The target is a putative quinol monooxygenase from an uncultured Oscillibacter sp.

Target sequence: MIILHVSYTLKDPRQRSFFCAALAEEGVLSATRREEGCREYRLFFPADREEEAFLLEIWDDPVSMAAHKATKQFYRLQELKTGYVLATAVKKYELPGIAH

Starting antibody Fv, numbered sequentially along each chain: VH: QVQLQQPGAELVRPGASVKLSCKASGYTFTPPALNWFKQRPDQGLEWIGRIFTKLGVIHYNQKFKDKAILTVDRSSSTAYMQLSSLTSEDSAVYYCTRSRYDIETGRLTDYWGQGTSVTVSS VL: DVVMTQTPLSLPVSLGDQASISCRSSQTLGKNNLFNSLHWYLQKPGQSPKLLIYKVSNRFSGVPDRFSGSGSGTDFTLKISRVEAEDLGVYFCSQALFFPITFGGGTKLEIK

Predicted structure:
Amino acid sequence: MIILHVSYTLKDPRQRSFFCAALAEEGVLSATRREEGCREYRLFFPADREEEAFLLEIWDDPVSMAAHKATKQFYRLQELKTGYVLATAVKKYELPGIAH
Amino acid sequence: QVQLQQPGAELVRPGASVKLSCKASGYTFTPPALNWFKQRPDQGLEWIGRIFTKLGVIHYNQKFKDKAILTVDRSSSTAYMQLSSLTSEDSAVYYCTRSRYDIETGRLTDYWGQGTSVTVSS
Amino acid sequence: DVVMTQTPLSLPVSLGDQASISCRSSQTLGKNNLFNSLHWYLQKPGQSPKLLIYKVSNRFSGVPDRFSGSGSGTDFTLKISRVEAEDLGVYFCSQALFFPITFGGGTKLEIK
Repeated sequence: MIILHVSYTLKDPRQRSFFCAALAEEGVLSATRREEGCREYRLFFPADREEEAFLLEIWDDPVSMAAHKATKQFYRLQELKTGYVLATAVKKYELPGIAH
Repeated sequence: QVQLQQPGAELVRPGASVKLSCKASGYTFTPPALNWFKQRPDQGLEWIGRIFTKLGVIHYNQKFKDKAILTVDRSSSTAYMQLSSLTSEDSAVYYCTRSRYDIETGRLTDYWGQGTSVTVSS
Repeated sequence: DVVMTQTPLSLPVSLGDQASISCRSSQTLGKNNLFNSLHWYLQKPGQSPKLLIYKVSNRFSGVPDRFSGSGSGTDFTLKISRVEAEDLGVYFCSQALFFPITFGGGTKLEIK
């Protein structure tokens, strides 16, 4: 099981809500959540940092993550980031898988 | 079929404000974003901003942030752009547009209103 | 802002000619179509702009196959293989990768 803590620093803090709304409205979030091996894909606003958005990703395995990076929703996220995001920081945590 | 209905013309005085309407029909007014553009014959097309109608979230072109205010009225399926402190530089055709690419279906939609011609006359 | 420069400003043609319109961006718009939001519009007199080509090379629904788009980086081209009377008007390129969204100044396709 792979957990990603993705921190976005926005170019303009006033546009954080628009960036996240665009991901929702265009189907990027919902299409990613339906991918095989996606356990969690959720955006959060840090309460004390208006310039930041946080994306929690949980994937079954490296194969699922590699497949995700070839999807239309992944490429659309990268395209939107070019317009809104100044910097991206990723922390990766690898845990033993949990059977459901 | 989606239509974006705009009034054809507005004649306004310098220094006044005008509120331009964009009424959607033939479609529920959720969730797509509406864009607004300004067109002058000598300066082409300029993007004013975009509003997500469901959430009311707005992205302004910084050039227009003190000129334009975007709003939406869901009950009437109408979007509005208010232009303030009008000058001759604001005389233009103003378009509202709806464009959406649905990642899951692969369909693109692109609708333009017929435009409102605003004339600022001293 | 990303400046979009179109050439030529006016393109006189005879019906049946090939036509080619150029659009150059002041910044690289990406190396492939998945990262590129370069679009082409046609505006006929008295009408709103209509989308022809999106993401460099994709024809919008109902656009005839005589229209094609190509390019990458900073240089993009719209081609019309055989100009018909309905193709006359002003063509705009636009980019929507960087904000604000910006347009070229237009190219008027007109009869010689």

Every structure and effect described here comes from computational prediction, with no laboratory measurement behind it.

## Trial 1: CDR-L3

We begin with light-chain F99P, which is predicted to be beneficial. The phenylalanine rests against target Y84, and the proline keeps that contact while adding G83, although heavy-chain E104 loses touch with target A31. Proline's compact ring may fit more closely beside the glycine, and it may also stiffen the loop. This becomes the best design so far.

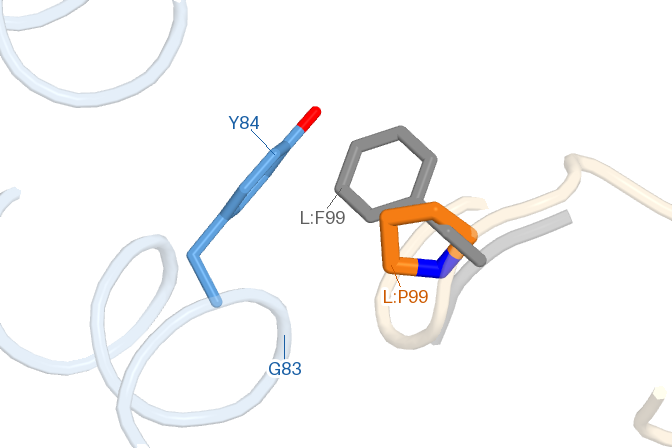
Light-chain F99P beside target G83 and Y84, with the old side chain in gray, the new one in orange and target residues in blue. Only one of the repeated predictions is pictured each time, with dashes for its possible hydrogen bonds; some don't hold up in repeat predictions, and the text doesn't count them.

## Trial 2: CDR-L1

Light-chain L34K is predicted to be neutral. The leucine has no steady contact in this model, and the lysine only grazes target Y75 and E79. A positive charge might suit that glutamate, but no salt bridge forms. We keep the leucine.

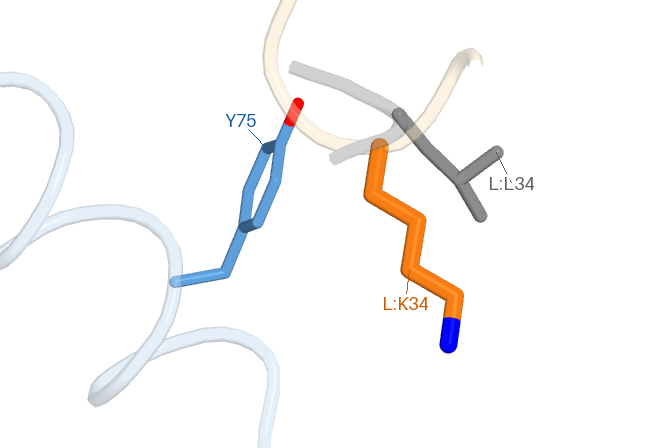
Light-chain L34K near target Y75.

## Trial 3: CDR-H2 and CDR-H3

Heavy-chain R50Y and I103Y together are predicted to diminish binding sharply. Before the edits, R50 lies against target F18, and I103 against target V28 and Q73. Afterward, the antibody cannot be placed reliably. Rigid rings may be hard to accommodate here, but we cannot tell which edit is responsible, and both are dropped.

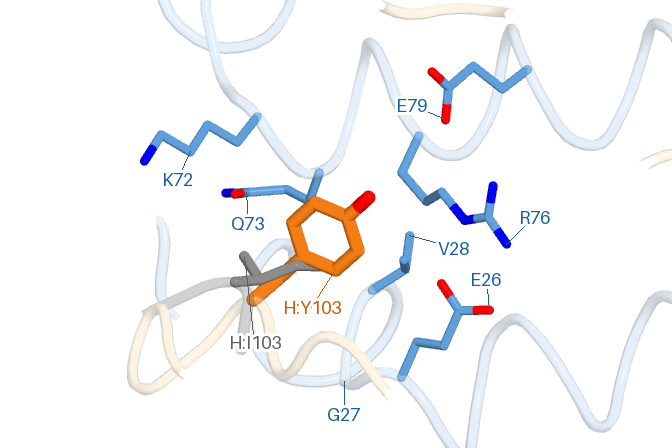
Heavy-chain I103Y among target E26, G27, V28, K72, Q73, R76 and E79.

## Trial 4: CDR-H3 and CDR-L1

For heavy-chain G106W with light-chain N36Y, the predicted effect is strongly negative. The original residues only brush target K72 and E79, respectively, and the variant has no trustworthy docked position. Two large aromatics could crowd the target helix or distort their own loops, so a faint contact need not mean spare room. Neither edit stays.

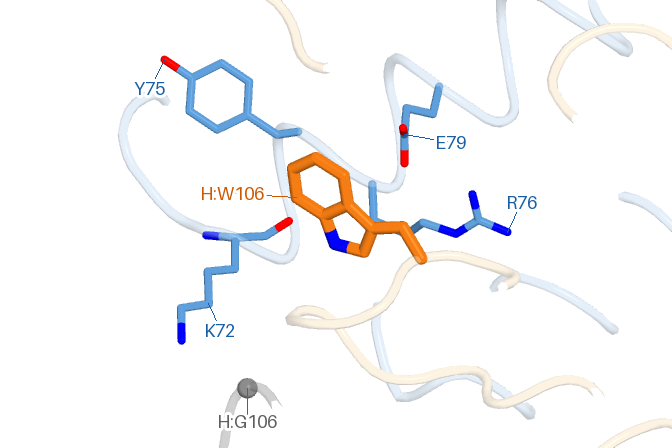
Heavy-chain G106W laid onto the earlier design's pose, near target K72, Y75, R76 and E79.

## Trial 5: CDR-H2 and CDR-L2

Heavy-chain L55M with light-chain K55S is predicted to leave binding about the same. The methionine sits more firmly than leucine on target A21 and E25, and its backbone hydrogen-bonds to E25. Meanwhile, target E79 loses its salt bridge to light-chain K55 and its hydrogen bond to light-chain S37, but gains a bond to the backbone of light-chain N36. Gains and losses may cancel, and we take neither edit.

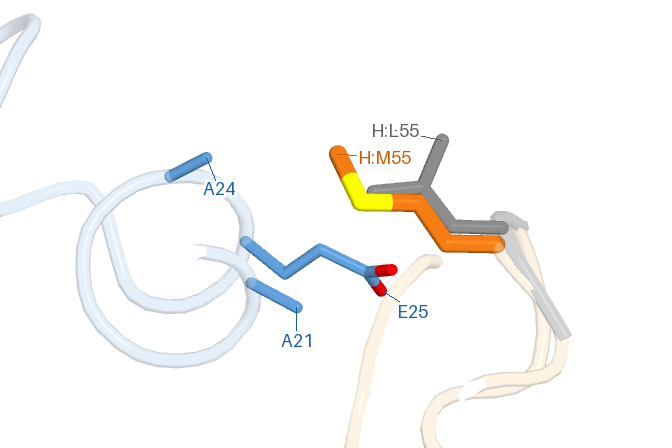
Heavy-chain L55M beside target A21, A24 and E25.

## Trial 6: CDR-H2

The predicted effect of heavy-chain K54N is neutral. Lysine hardly reaches target E25, whereas asparagine lies against it and makes a hydrogen bond. Why does that not help? Perhaps the bond merely replaces one with water, or offsets the lost positive charge. The lysine stays.

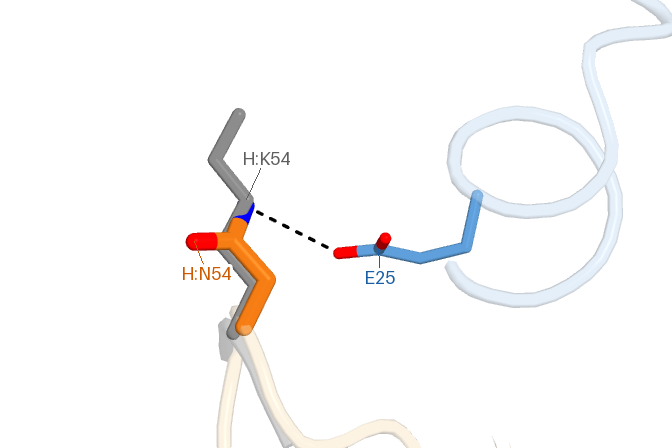
Heavy-chain K54N beside target E25.

## Trial 7: CDR-H2 and CDR-L3

Heavy-chain L55F plus light-chain L97D is predicted to be highly deleterious. The heavy-chain leucine skims target A21 and E25, while the light-chain leucine nestles against target E79 and T82. The variant's placement is too uncertain to give contacts. Aspartate could be repelled by E79, though the bulky phenylalanine may also contribute. We discard the pair.

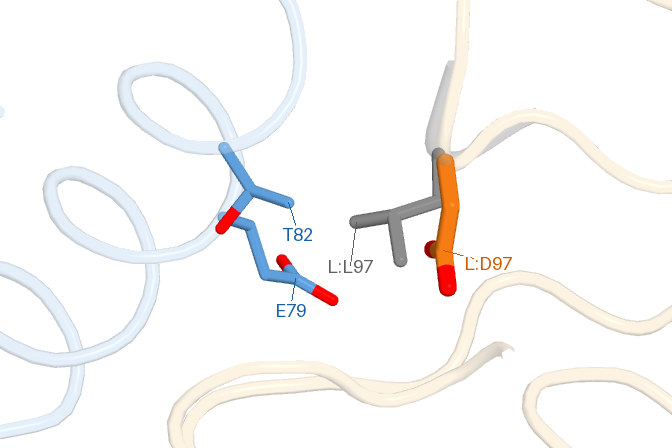
Light-chain L97D laid onto the earlier design's pose, near target E79 and T82.

## Trial 8: CDR-L1

Light-chain F35N is predicted to make little difference. The phenylalanine's contact with target Y75 disappears, leaving an asparagine that just brushes target E79. That aromatic contact therefore seems dispensable in this design. With nothing gained, we retain F35.

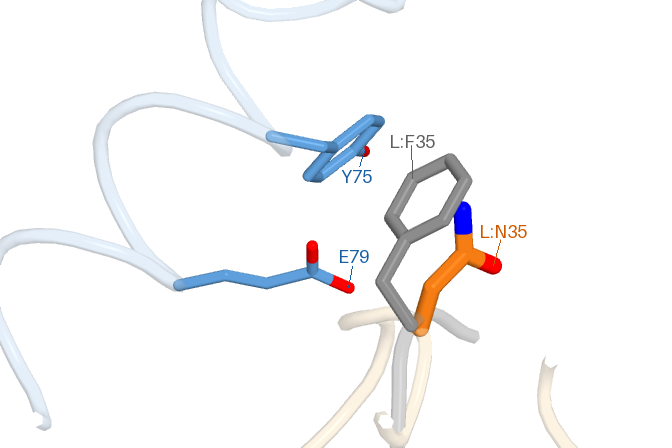
Light-chain F35N near target Y75 and E79.

## Trial 9: CDR-H2 and CDR-L1

Now we combine heavy-chain R50S, L55V and V57N with light-chain S37D, and the predicted effect is strongly negative. Although V55 settles on target A21, S50 largely withdraws from target F18, and N57 keeps little of valine's packing on target S17, F18 and A21. Heavy-chain H59 also loses its hydrogen bond to target Y84.

Light-chain D37 gains a salt bridge with target R76, but it puts a negative charge beside target E79, where serine made a hydrogen bond. Poorer packing and repulsion are both plausible causes. All four edits are set aside.

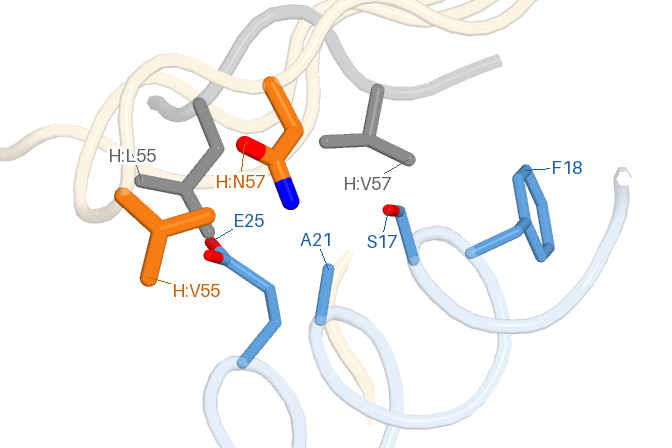
Heavy-chain V57N and L55V near target S17, F18, A21 and E25.

## Trial 10: CDR-H2

Heavy-chain F52Y and L55S together are predicted to boost binding. Tyrosine keeps the ring against target F18, A22 and E25, gives up A21, and adds packing and a hydrogen bond to E26. Where leucine scarcely met target E25, serine hydrogen-bonds to it through both side chain and backbone. The backbone of heavy-chain K54 joins in too.

Hydroxyl groups are natural partners for these two glutamates, which probably explains the gain, though we cannot divide the credit. Both edits enter the best design so far.

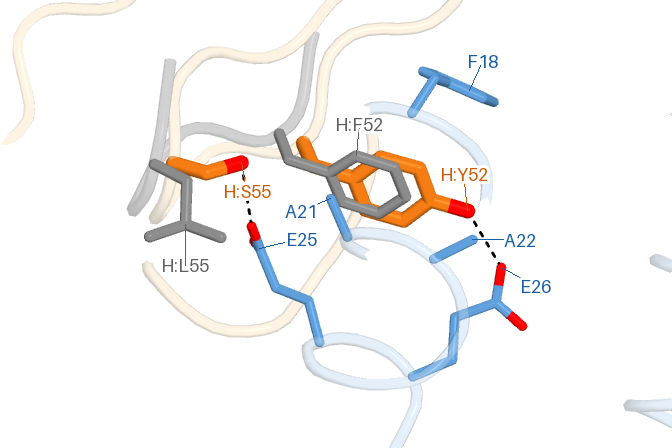
Heavy-chain F52Y and L55S against target F18, A21, A22, E25 and E26.

## Trial 11: CDR-H3 and CDR-L1

Heavy-chain I103H with light-chain F35K is predicted to be severely deleterious. The isoleucine had fitted against target V28, Q73 and R76, and the phenylalanine against target Y75, Q78 and E79. With both made polar, no dependable complex emerges. Since light-chain position 35 tolerated asparagine earlier, suspicion leans toward the histidine, but lysine is a different test. We keep neither.

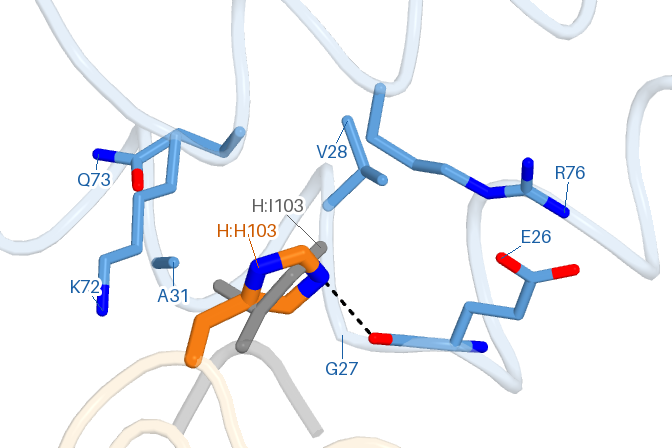
Heavy-chain I103H among target E26, G27, V28, A31, K72, Q73 and R76.

## Trial 12: Edits across four loops

For heavy-chain L34M, I58A and T109D with light-chain N36T, the predicted effect is positive. Heavy-chain position 58 grazes target Q15 and F18 both before and after, and the other three have no steady target contact. Nearby, target A21 switches partners from heavy-chain V57 to Y52. These contacts do not explain the gain, which may come from subtle changes in loop shape. All four edits are carried forward.

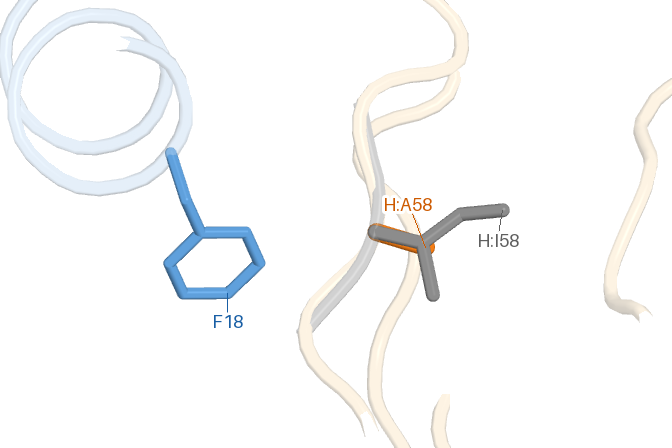
Heavy-chain I58A near target F18.

## Trial 13: The heavy-chain loops

Heavy-chain P32K, K54N, H59F and R100N are together predicted to diminish binding greatly. Lysine at 32 loses proline's packing on target E25 and E26. Phenylalanine at 59 still meets target Q15, F18 and Y84, but cannot make histidine's hydrogen bond to Y84. Position 54 keeps its contacts with target E25, and position 100 has no steady ones either way. The losses at 32 and 59 are the likelier causes, and the set is dropped.

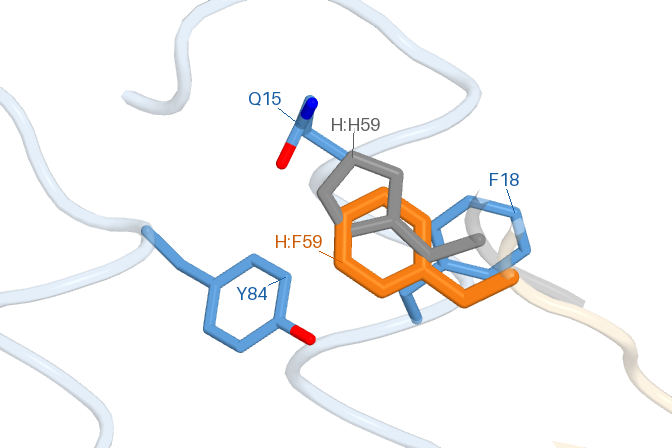
Heavy-chain H59F beside target Q15, F18 and Y84.

## Trial 14: CDR-H2

On its own, heavy-chain Y52S is predicted to be strongly deleterious. Tyrosine spans target F18, A21, A22, E25 and E26, while serine reaches only F18. The antibody shifts, and the backbones of heavy-chain T53 and K54 lose their hydrogen bonds to target E25. A hydroxyl apparently cannot do the job without the ring's reach, so Y52 stays.

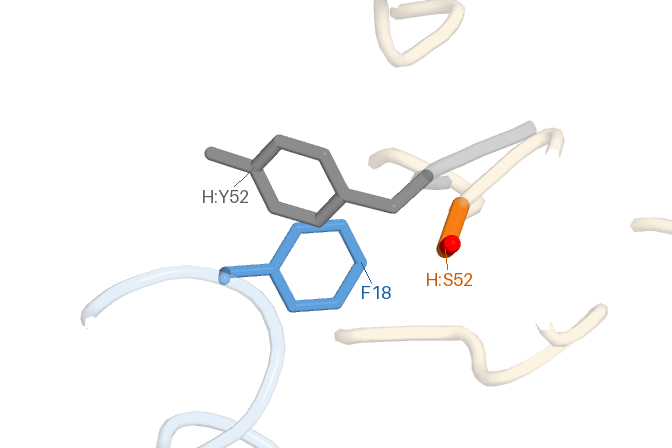
Heavy-chain Y52S near target F18, with the old binder laid onto the new pose.

## Trial 15: CDR-L3

Light-chain F98L is predicted to be neutral. Both side chains rest on target T82, suggesting that an aliphatic group serves this small contact as well as an aromatic one. The best design so far is unchanged.

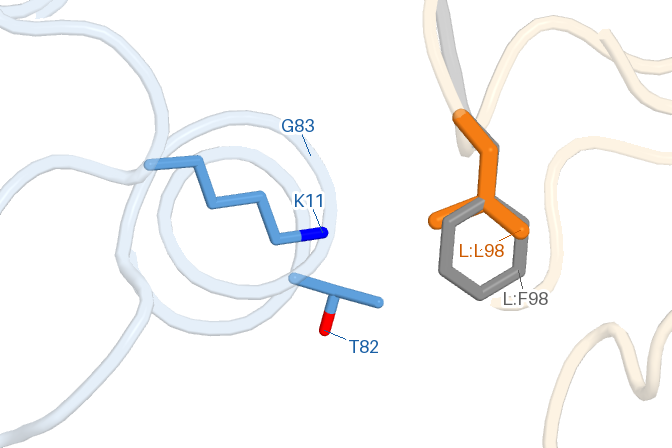
Light-chain F98L near target K11, T82 and G83.

## Trial 16: CDR-H2 and CDR-L1

With heavy-chain Y52F, T53P and K54S plus light-chain L34W, the predicted effect is strongly negative. Phenylalanine preserves tyrosine's packing but loses the hydrogen bond to target E26. Heavy-chain positions 53 and 54 both lose their backbone bonds to target E25, and proline has no backbone NH to offer. The tryptophan lies on target Y75, just as leucine does in this design. The damage probably comes from dismantling the bonds to the glutamates, and we keep none of these edits.

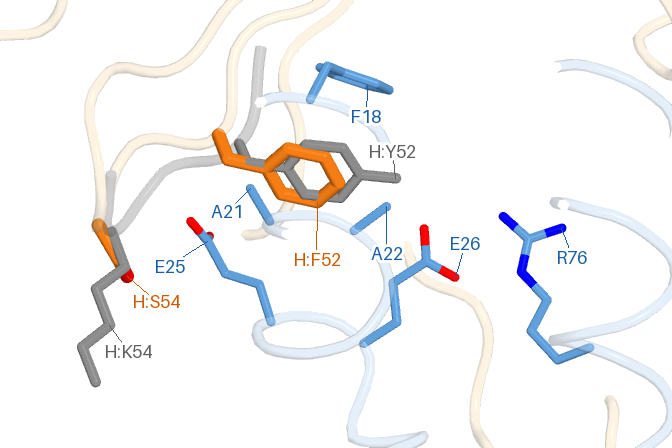
Heavy-chain Y52F and K54S near target F18, A21, A22, E25, E26 and R76.

## Trial 17: CDR-H2 and CDR-L3

Heavy-chain K54R with light-chain F98L has no appreciable predicted effect. Arginine preserves lysine's packing and backbone hydrogen bond with target E25, and leucine again covers target T82. These conservative swaps reproduce the existing contacts, and neither is adopted.

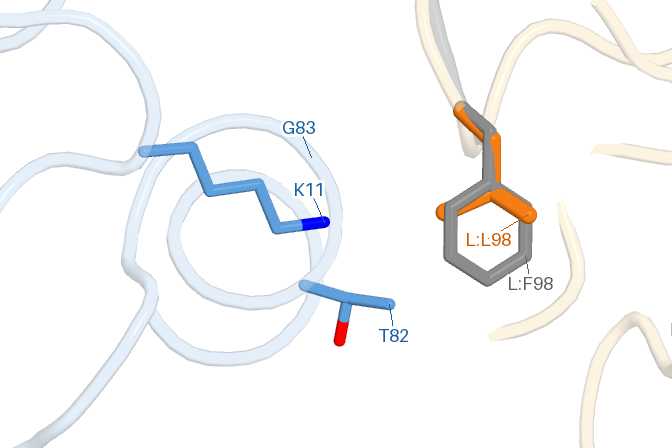
Light-chain F98L beside target K11, T82 and G83.

## Trial 18: CDR-H2

Heavy-chain Y52V is predicted to diminish binding substantially. Like serine, valine touches only target F18. The antibody again shifts, and heavy-chain T53 and K54 lose their backbone bonds to target E25. A small polar residue and a small hydrophobic one thus fare alike, suggesting that the large ring holds this loop in position. We keep the tyrosine.

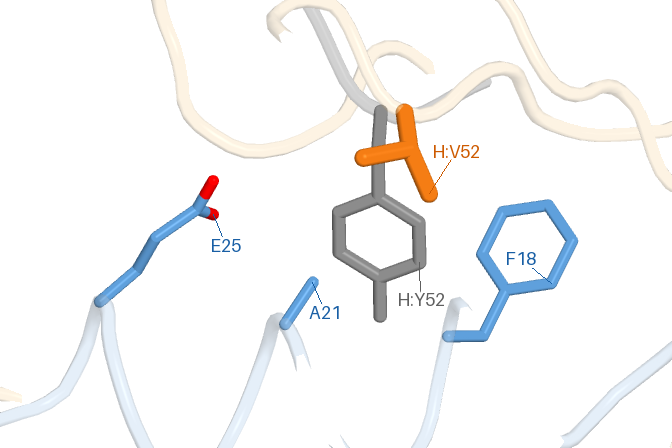
Heavy-chain Y52V near target F18, A21 and E25, with the old binder laid onto the new pose.

## What this target wants

The best design overall comes from trial 12. It carries heavy-chain L34M, F52Y, L55S, I58A and T109D, with light-chain N36T and F99P. Its interface is modelled with confidence, and it is predicted to bind far better than the starting antibody.

Final sequences: VH: QVQLQQPGAELVRPGASVKLSCKASGYTFTPPAMNWFKQRPDQGLEWIGRIYTKSGVAHYNQKFKDKAILTVDRSSSTAYMQLSSLTSEDSAVYYCTRSRYDIETGRLDDYWGQGTSVTVSS VL: DVVMTQTPLSLPVSLGDQASISCRSSQTLGKNNLFTSLHWYLQKPGQSPKLLIYKVSNRFSGVPDRFSGSGSGTDFTLKISRVEAEDLGVYFCSQALFPPITFGGGTKLEIK

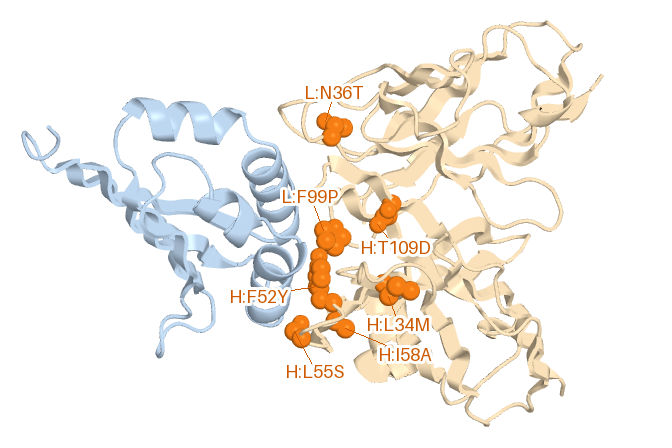
The whole final complex, with the target in pale blue, the binder in pale orange and side chains that differ from the start as orange spheres.

The predictions favor, above all, a large aromatic at heavy-chain 52, lying along the target helix from F18 to E26. Tyrosine adds a bond to E26, while serine at heavy-chain 55 and the backbones of 53 and 54 engage target E25. Around this core, the favored design keeps heavy-chain P32 on those glutamates, R50 and V57 on target F18, and H59 bonded to target Y84.

Elsewhere, it places hydrophobic heavy-chain I103 against target Q73 and R76, and pairs heavy-chain E104 with target R34. Light-chain S37 and K55 give target E79 a hydrogen bond and a salt bridge, L97 covers target E79 and T82, and compact P99 fits target G83 and Y84. Light-chain 34, 35 and 98 and heavy-chain 54 tolerate some substitution.

The clearest thing to avoid is a small side chain at heavy-chain 52. On weaker evidence from combined edits, the predictions also disfavor acidic residues near target E79, proline at heavy-chain 53, rings at heavy-chain 103, and bulky aromatics at heavy-chain 106 and light-chain 36.